Researcher: The target is the restriction-modification system control element Bcll, from Pseudomonadota: MKEAQSTESIPEIRLRFAQNLRTLRRLKNISQEELAFSAGISRVYLSDVERGNRAVTIDVMGKLAVGLDVDLVVLLDKNPLQHLA

The starting nanobody, numbered sequentially, is: EVQLVESGGGLVQPGGSLRLSCAASGFFIVVFGMSWVRQAPGKGLEWVSYITPFGGDTNYADSVKGRFTISRDNSKNTLYLQMNSLRAEDTASYYCARRKGYYSTYDVWGQGTLVTVSS

Predicted complex (target, then binder):
């Protein structure tokens, strides 16, 4: 039994946003560099966001949603890709 | 393989209607912004209509507002253009195209379907 690392300190909503962001970005074949540029943040900052290591503002979340060409509600949805099944 | 295939074009009289379809394969159209773009014989490309990912907000060129309706059926992975009150100047090859991000150009195009409006 191996529990080398824990994410218990990361709020669930932050992890959800991070995971949805990375999943949708990759599904649309958009690089971190592209998305970071469109959102006015550094690629390193975006990498931290996608790992759940940053508490982002609502304004940054909005800029990321615009960069992905989606409504912000999609990035906060428990099952954003449910209509793909 | 990522592909878009248009259908539904043909010959129609002025005032008539047609519905164009654009079947997507290799990706889910719900996650991308989608447009119809047309090219009249001997002319450049003219953007016609756009529908946003997921929610389906729509925009239209002034030349087609009130006459054309863009829509999407995610379960069939198909984009539509309902064209009503057709005019001779609507004669063109109609293409569907995929946009991956807000600042991106269109990266996947269909082969087009010809619409001819003639009396």
């Amino acid at each position: 039994m191996k529990e080398a690392q824990s994410t218990e300190s990361i709020p669930e909503i932050r992890l959800r946003f991070a995971q949805n962001l990375r999943t949708l970005r990759r599904l649309k074949n958009i690089s971190q560099e592209e998305l970071a540029f469109s959102a006015g943040i550094s690629r390193v900052y975006l990498s931290d966001v996608e790992r759940g290591n940053r508490a982002v503002t609502i304004d940054v979340m909005g800029k990321l949603a615009v960069g992905l060409d989606v409504d912000l509600v999609v990035l906060l949805d428990k099952n954003p890709l449910q209509h793909l099944a | 393989e990522v592909q878009l295939v248009e259908s539904g074009g043909g010959l129609v009289q002025p005032g008539g209607s047609l519905r164009l379809s654009c079947a997507a394969s290799g990706f889910f159209i719900v996650v991308f912004g989608m447009s119809w773009v047309r090219q009249a014989p001997g002319k450049g490309l003219e953007w016609v209509s756009y529908i946003t990912p997921f929610g389906g907000d729509t925009n239209y060129a002034d030349s087609v507002k009130g006459r054309f309706t863009i829509s999407r059926d995610n379960s069939k992975n198909t984009l539509y253009l309902q064209m009503n009150s057709l005019r001779a100047e609507d004669t063109a090859s109609y293409y569907c195209a995929r946009r991956k991000g807000y600042y991106s150009t269109y990266d996947v195009w269909g082969q087009g379907t010809l619409v001819t409006v003639s009396s």

Modeller: Every structure and every effect on binding here is a computed prediction, not a measurement.

Researcher: The first round changes the binder's Gly33 to Asn, in CDR1. What happens?

Modeller: The mutation is predicted to be helpful, and this design becomes the reference. Like the glycine, Asn33 only grazes the target's Asp69, so the contacts don't explain the gain.

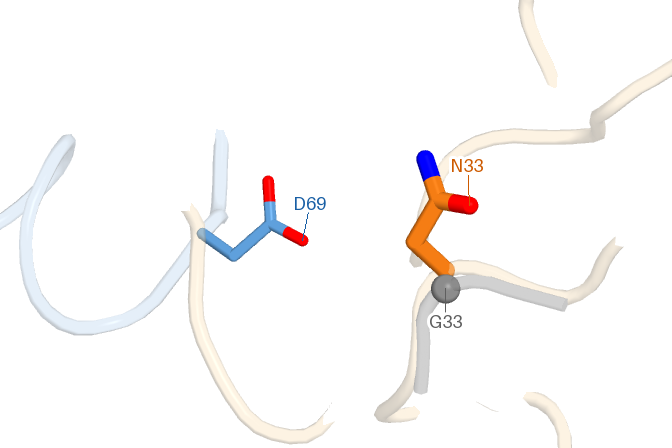
Gly33 to Asn beside the target's Asp69, with the old side chain gray, the new one orange and target residues blue. In every panel, a dashed line is a polar contact in that particular model; the text counts only contacts that most of the models share.

Researcher: What about Phe32 to Asp in CDR1, with Tyr103 to Arg in CDR3?

Modeller: Predicted binding is far weaker. In the reference, Phe32 rests against the target's Lys28, and Tyr103 against its Ser38 and Val66. With charges replacing both rings, no reliable binding arrangement emerges. Lost aromatic packing is a plausible cause, but either mutation could be responsible.

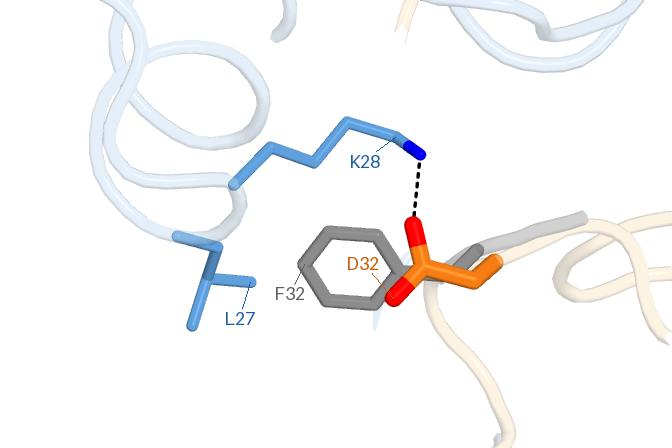
Phe32 to Asp, with the target's Leu27 and Lys28.

Researcher: And Phe28 to Tyr, in CDR1?

Modeller: That is predicted to be harmless, with no real gain, so the reference keeps Phe28. Either ring lies against the target's Leu84, and tyrosine also reaches its Leu27. There seems to be room for a hydroxyl here.

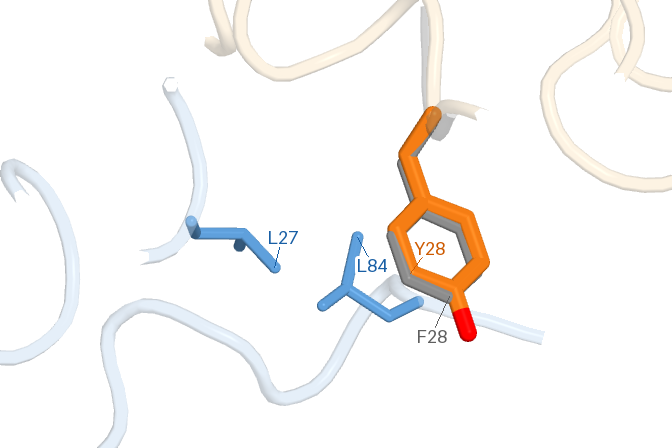
Phe28 to Tyr, with the target's Leu27 and Leu84.

Researcher: Next come Val31 to His and Asn33 to His, both in CDR1.

Modeller: Together they are predicted to be very harmful, leaving the binder without a dependable placement. Val31 makes a backbone hydrogen bond to the target's Lys28, and Asn33 sits at the edge of its Asp69. Bulky, polar rings may fit poorly there, though their effects can't be separated.

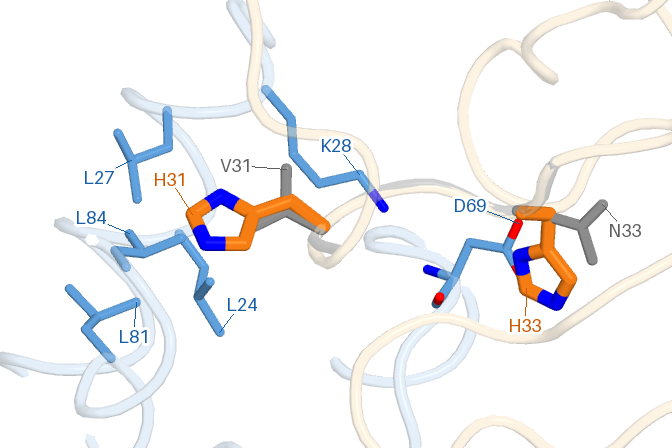
Val31 to His and Asn33 to His, laid onto the reference pose, with the target's Leu24, Lys28, Asp69 and nearby residues.

Researcher: How does Phe54 to Trp fare, in CDR2?

Modeller: Predicted binding is weaker. Phe54 sits against a hydrophobic patch formed by the target's Leu24, Val70 and Val74. Tryptophan keeps those contacts and adds Leu81 and His83, while the binder's Lys100 gains a backbone hydrogen bond to the target's Lys28. Touching more is not enough, perhaps because the larger ring matches the patch less well.

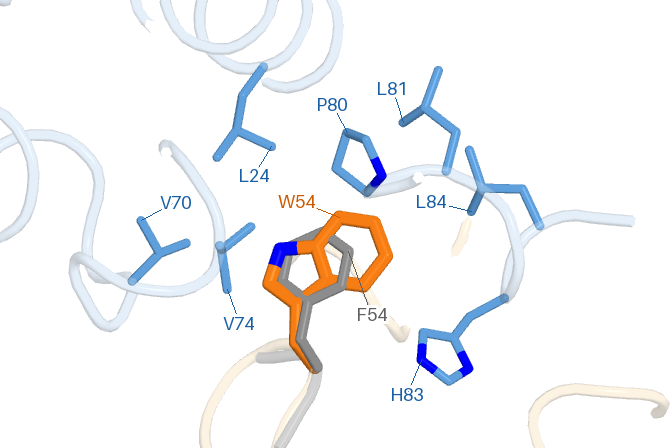
Phe54 to Trp, with target residues including Leu24, Val70, Val74, Leu81 and His83.

Researcher: Suppose we take Val30 to Trp in CDR1, and Phe54 to Ile.

Modeller: The pair is predicted to be severely harmful, and no trustworthy complex forms. Val30 only brushes the target's Leu84, whereas Phe54 covers the hydrophobic patch. Branched isoleucine may be a poor substitute for a flat ring, or the tryptophan may crowd the interface.

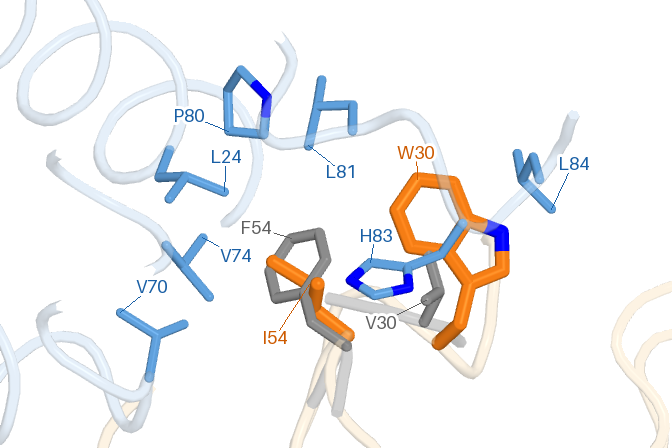
Phe54 to Ile and Val30 to Trp, with the target's Leu24, Val70, Val74, Leu84 and nearby residues.

Researcher: In CDR3, what do Lys100 to Phe and Gly101 to His do?

Modeller: They weaken predicted binding. Lys100 forms a salt bridge with the target's Glu34, hydrogen-bonds to its Asn29 backbone and leans on its Ile30. Phenylalanine just skims Glu34. Gly101 lies lightly against the target's Gly67 and Asp69, while His101 meets Ile30 and Glu34 instead. The binder's Val31 gains the target's Leu24, Tyr102 trades Val66 for Ser38, and Tyr103 loses Ser38. Leaving Glu34 without its bonding partner may contribute, as may the loop's rearranged contacts.

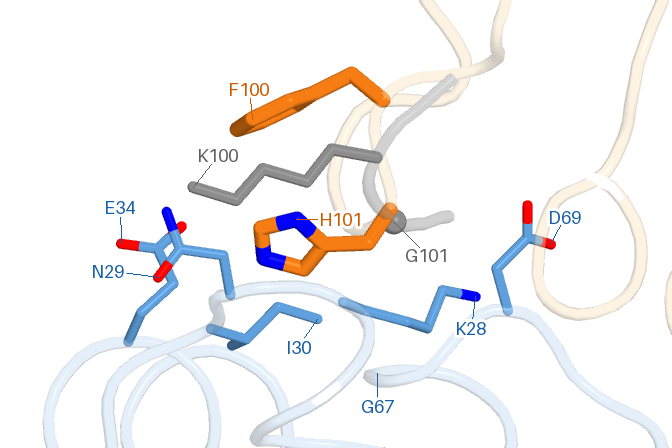
Lys100 to Phe and Gly101 to His, with target residues including Asn29, Ile30, Glu34, Gly67 and Asp69.

Researcher: What about Phe32 to Tyr with Phe54 to Leu?

Modeller: Predicted binding drops sharply, and the binder's position becomes uncertain. The mutations affect both the contact with the target's Lys28 and the cover over its hydrophobic patch. Position 54 may need its ring, but the added hydroxyl at 32 could also matter.

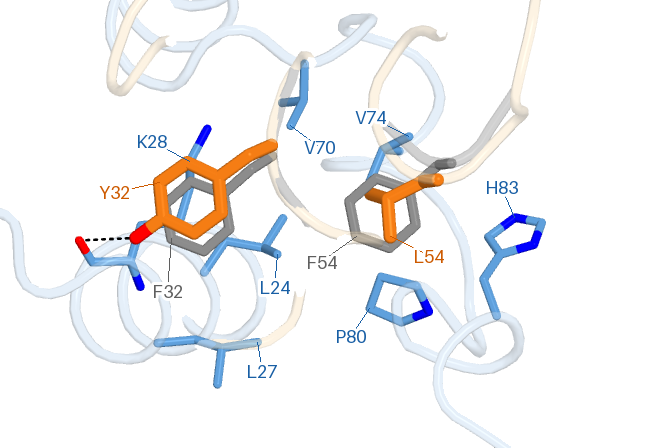
Phe54 to Leu and Phe32 to Tyr, with target residues including Leu24, Lys28, Val70 and Val74.

Researcher: And Phe28 to Leu with Phe54 to Trp?

Modeller: This combination is predicted to be harmful. Leu28 retains the contact with the target's Leu84. Trp54 stays on the patch, touches the target's His83 and hydrogen-bonds to its Pro80 backbone. Since Trp54 alone is also unfavorable, it could account for the decline.

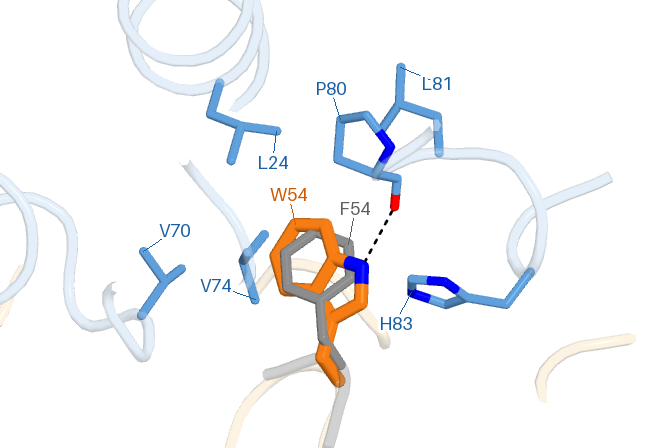
Phe54 to Trp, with target residues including Leu24, Val70, Val74, Pro80 and His83.

Researcher: The next round takes Val30 to Thr and Gly101 to Asp.

Modeller: Predicted binding is much weaker, with no convincing docked structure. Both original residues touch the target only lightly, Val30 at Leu84 and Gly101 at Gly67 and Asp69. A side chain at 101 may be hard to accommodate, especially an acid near Asp69, though Thr30 may share the blame.

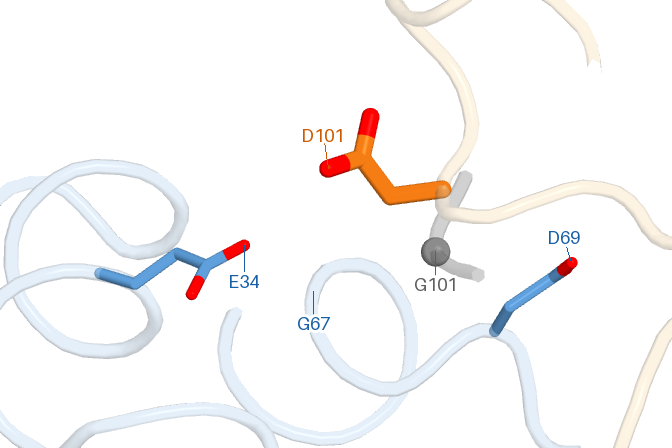
Gly101 to Asp, laid onto the reference pose, with the target's Glu34, Gly67 and Asp69.

Researcher: How about Pro53 to His in CDR2, and Tyr102 to Leu in CDR3?

Modeller: These are predicted to be very harmful, and the binder finds no clear seat. In the reference, Pro53 nestles against the target's Val70, and Tyr102 against its Val66 and Asp69. Proline's compact, rigid ring may help shape the loop carrying Phe54, but this pair doesn't isolate its role.

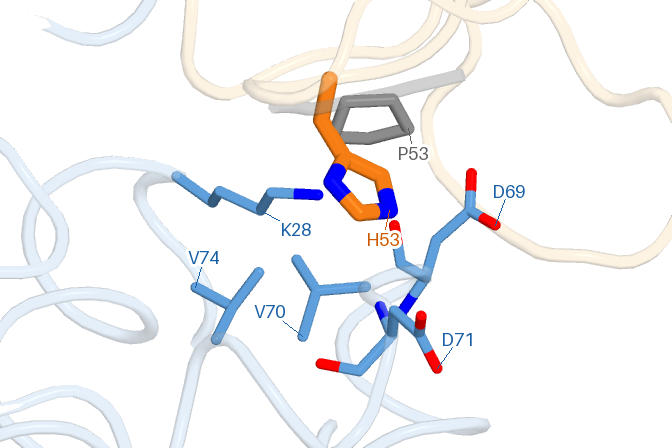
Pro53 to His, with the target's Lys28, Asp69, Val70, Asp71 and Val74.

Researcher: What does Phe54 to Met do alone?

Modeller: It is predicted to be harmful. On the target, methionine keeps Val74 and reaches His83 but lets go of Leu24 and Val70. The binder's Val30 also picks up His83, and Lys100 gains a backbone hydrogen bond to the target's Lys28, without making up the loss. The patch appears to prefer phenylalanine's particular size and shape.

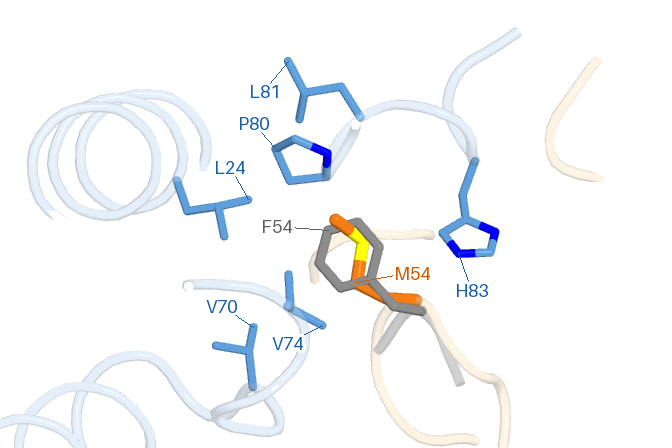
Phe54 to Met, with target residues including Leu24, Val70, Val74 and His83.

Researcher: Now Val31 to Ile, together with Lys100 to His?

Modeller: Predicted binding is stronger, and both mutations enter the reference. Ile31 keeps the backbone hydrogen bond to the target's Lys28 and adds side-chain contact with Leu24, Leu27 and Lys28. His100 gives up the Asn29 and Ile30 contacts and replaces the Glu34 salt bridge with a hydrogen bond. Fuller hydrophobic packing with a polar partner still on Glu34 could explain the gain, though neither mutation can claim it alone.

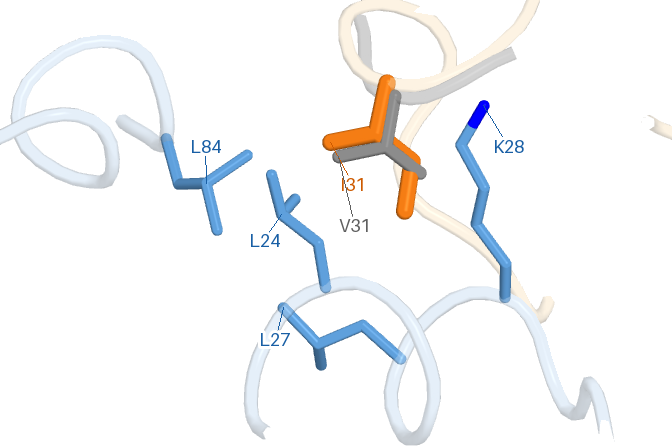
Val31 to Ile, with the target's Leu24, Leu27, Lys28 and Leu84.

Researcher: From there, what about Asn33 to Gly and Gly101 to Ser?

Modeller: Predicted binding falls steeply, and no credible complex remains. Both positions border the target's Asp69, and 101 also its Gly67. This undoes the earlier helpful mutation at 33, but the starting design docks with Gly33, which suggests that even a small side chain at 101 is a problem.

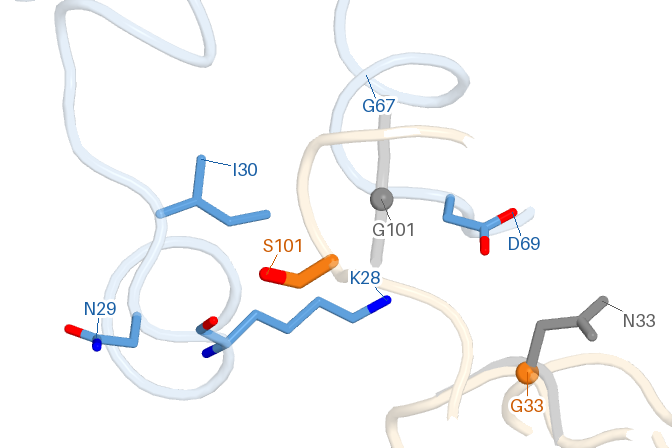
Gly101 to Ser and Asn33 to Gly, laid onto the reference pose, with target residues including Gly67 and Asp69.

Researcher: And Arg99 to Gln, in CDR3, with Gly101 to Ile?

Modeller: That is predicted to be highly harmful, with the docking left unresolved. Arg99 forms a salt bridge with the target's Asp69, which neutral glutamine cannot reproduce. Isoleucine also adds bulk where glycine skirts the target's Gly67 and Asp69. Either change might suffice.

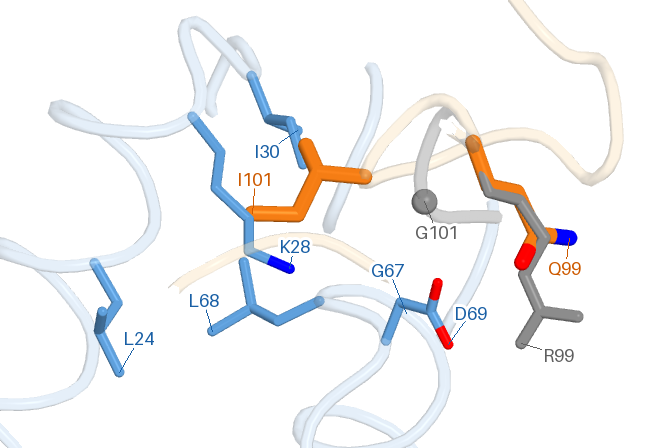
Gly101 to Ile and Arg99 to Gln, laid onto the reference pose, with target residues including Gly67, Leu68 and Asp69.

Researcher: What happens with just Tyr102 to Gly?

Modeller: Predicted binding is essentially unchanged, so the reference stands. By now Tyr102 makes only a glancing contact with the target's Gly67, and glycine replaces it with a hydrogen bond between the two backbones. The binder's His100 settles against the target's Glu34, while Val30 loses the target's Leu84. The ring appears dispensable here.

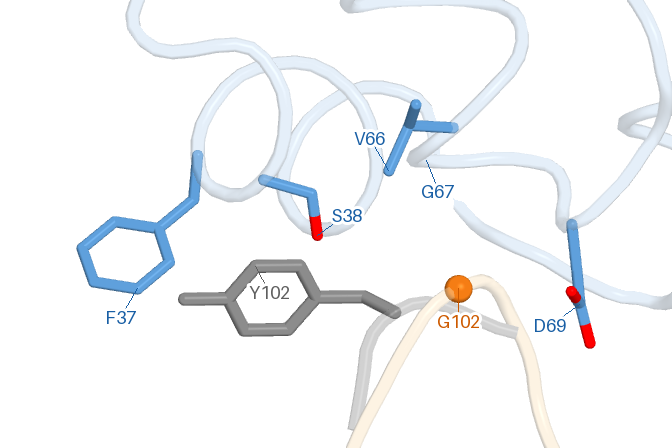
Tyr102 to Gly, with the target's Phe37, Ser38, Val66, Gly67 and Asp69.

Researcher: How do Ile31 to Tyr and Tyr102 to Gln fare?

Modeller: Predicted binding is far weaker, with no well-defined fit. Ile31 is tucked against the target's Leu24, Leu27 and Lys28, whereas Tyr102 hardly meets its Gly67. An oversized ring at 31 would agree with the earlier histidine variant, but both come with a second mutation.

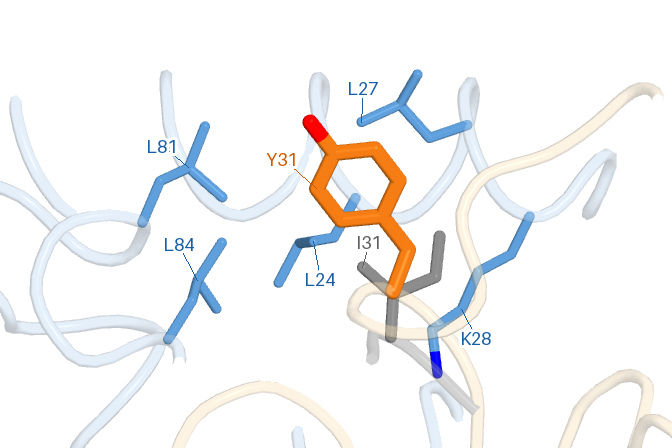
Ile31 to Tyr, with the target's Leu24, Leu27, Lys28, Leu81 and Leu84.

Researcher: And Gly55 to Asn in CDR2, with Tyr102 to Gly?

Modeller: The pair is predicted to be helpful and becomes the reference. Gly102 again bonds to the target's Gly67 backbone, with His100 resting on Glu34 and Val30 leaving Leu84. Because Gly102 alone changes little, the gain seems to need Asn55, by itself or in combination. Neither glycine nor asparagine at 55 touches the target consistently, so the contacts don't say why.

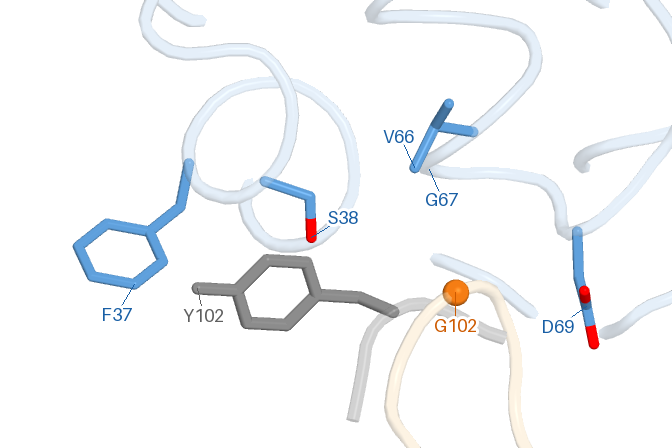
Tyr102 to Gly, with the target's Gly67 and the nearby Phe37, Ser38, Val66 and Asp69.

Researcher: Which design is best overall?

Modeller: That last one, carrying Val31 to Ile, Gly33 to Asn, Gly55 to Asn, Lys100 to His and Tyr102 to Gly. Its predicted binding is far stronger than the starting design's, and its modelled interface is moderately confident. The sequence is: EVQLVESGGGLVQPGGSLRLSCAASGFFIVIFNMSWVRQAPGKGLEWVSYITPFNGDTNYADSVKGRFTISRDNSKNTLYLQMNSLRAEDTASYYCARRHGGYSTYDVWGQGTLVTVSS

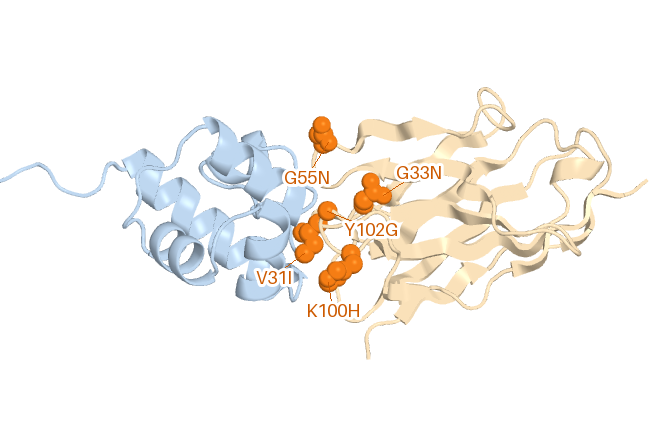
The whole final complex, with the target pale blue, the binder pale orange and side chains that differ from the start as orange spheres.

Researcher: So what does this target want from a binder?

Modeller: The predictions favor hydrophobic packing beside a few polar anchors. The binder's Phe54 covers the target's Leu24, Val70, Val74 and Leu81, with Pro53 alongside on Val70. A medium aliphatic side chain, Ile31, fits against the target's Leu24, Leu27 and Lys28. Phe32 also rests on Lys28, and Phe28 meets the target's Leu84, with tyrosine tolerated in its place.

On the polar side, they favor a positive Arg99 opposite the target's Asp69, a hydrogen-bond donor such as His100 facing its Glu34, and Gly102 bonding to its Gly67 backbone. The design also does best with asparagines at 33 and 55, for reasons the contacts leave open.

The clearest thing to avoid is replacing Phe54, since both tryptophan and methionine weaken predicted binding on their own. The predictions also argue against any side chain at 101 and rings at 31, though that evidence comes only from paired mutations.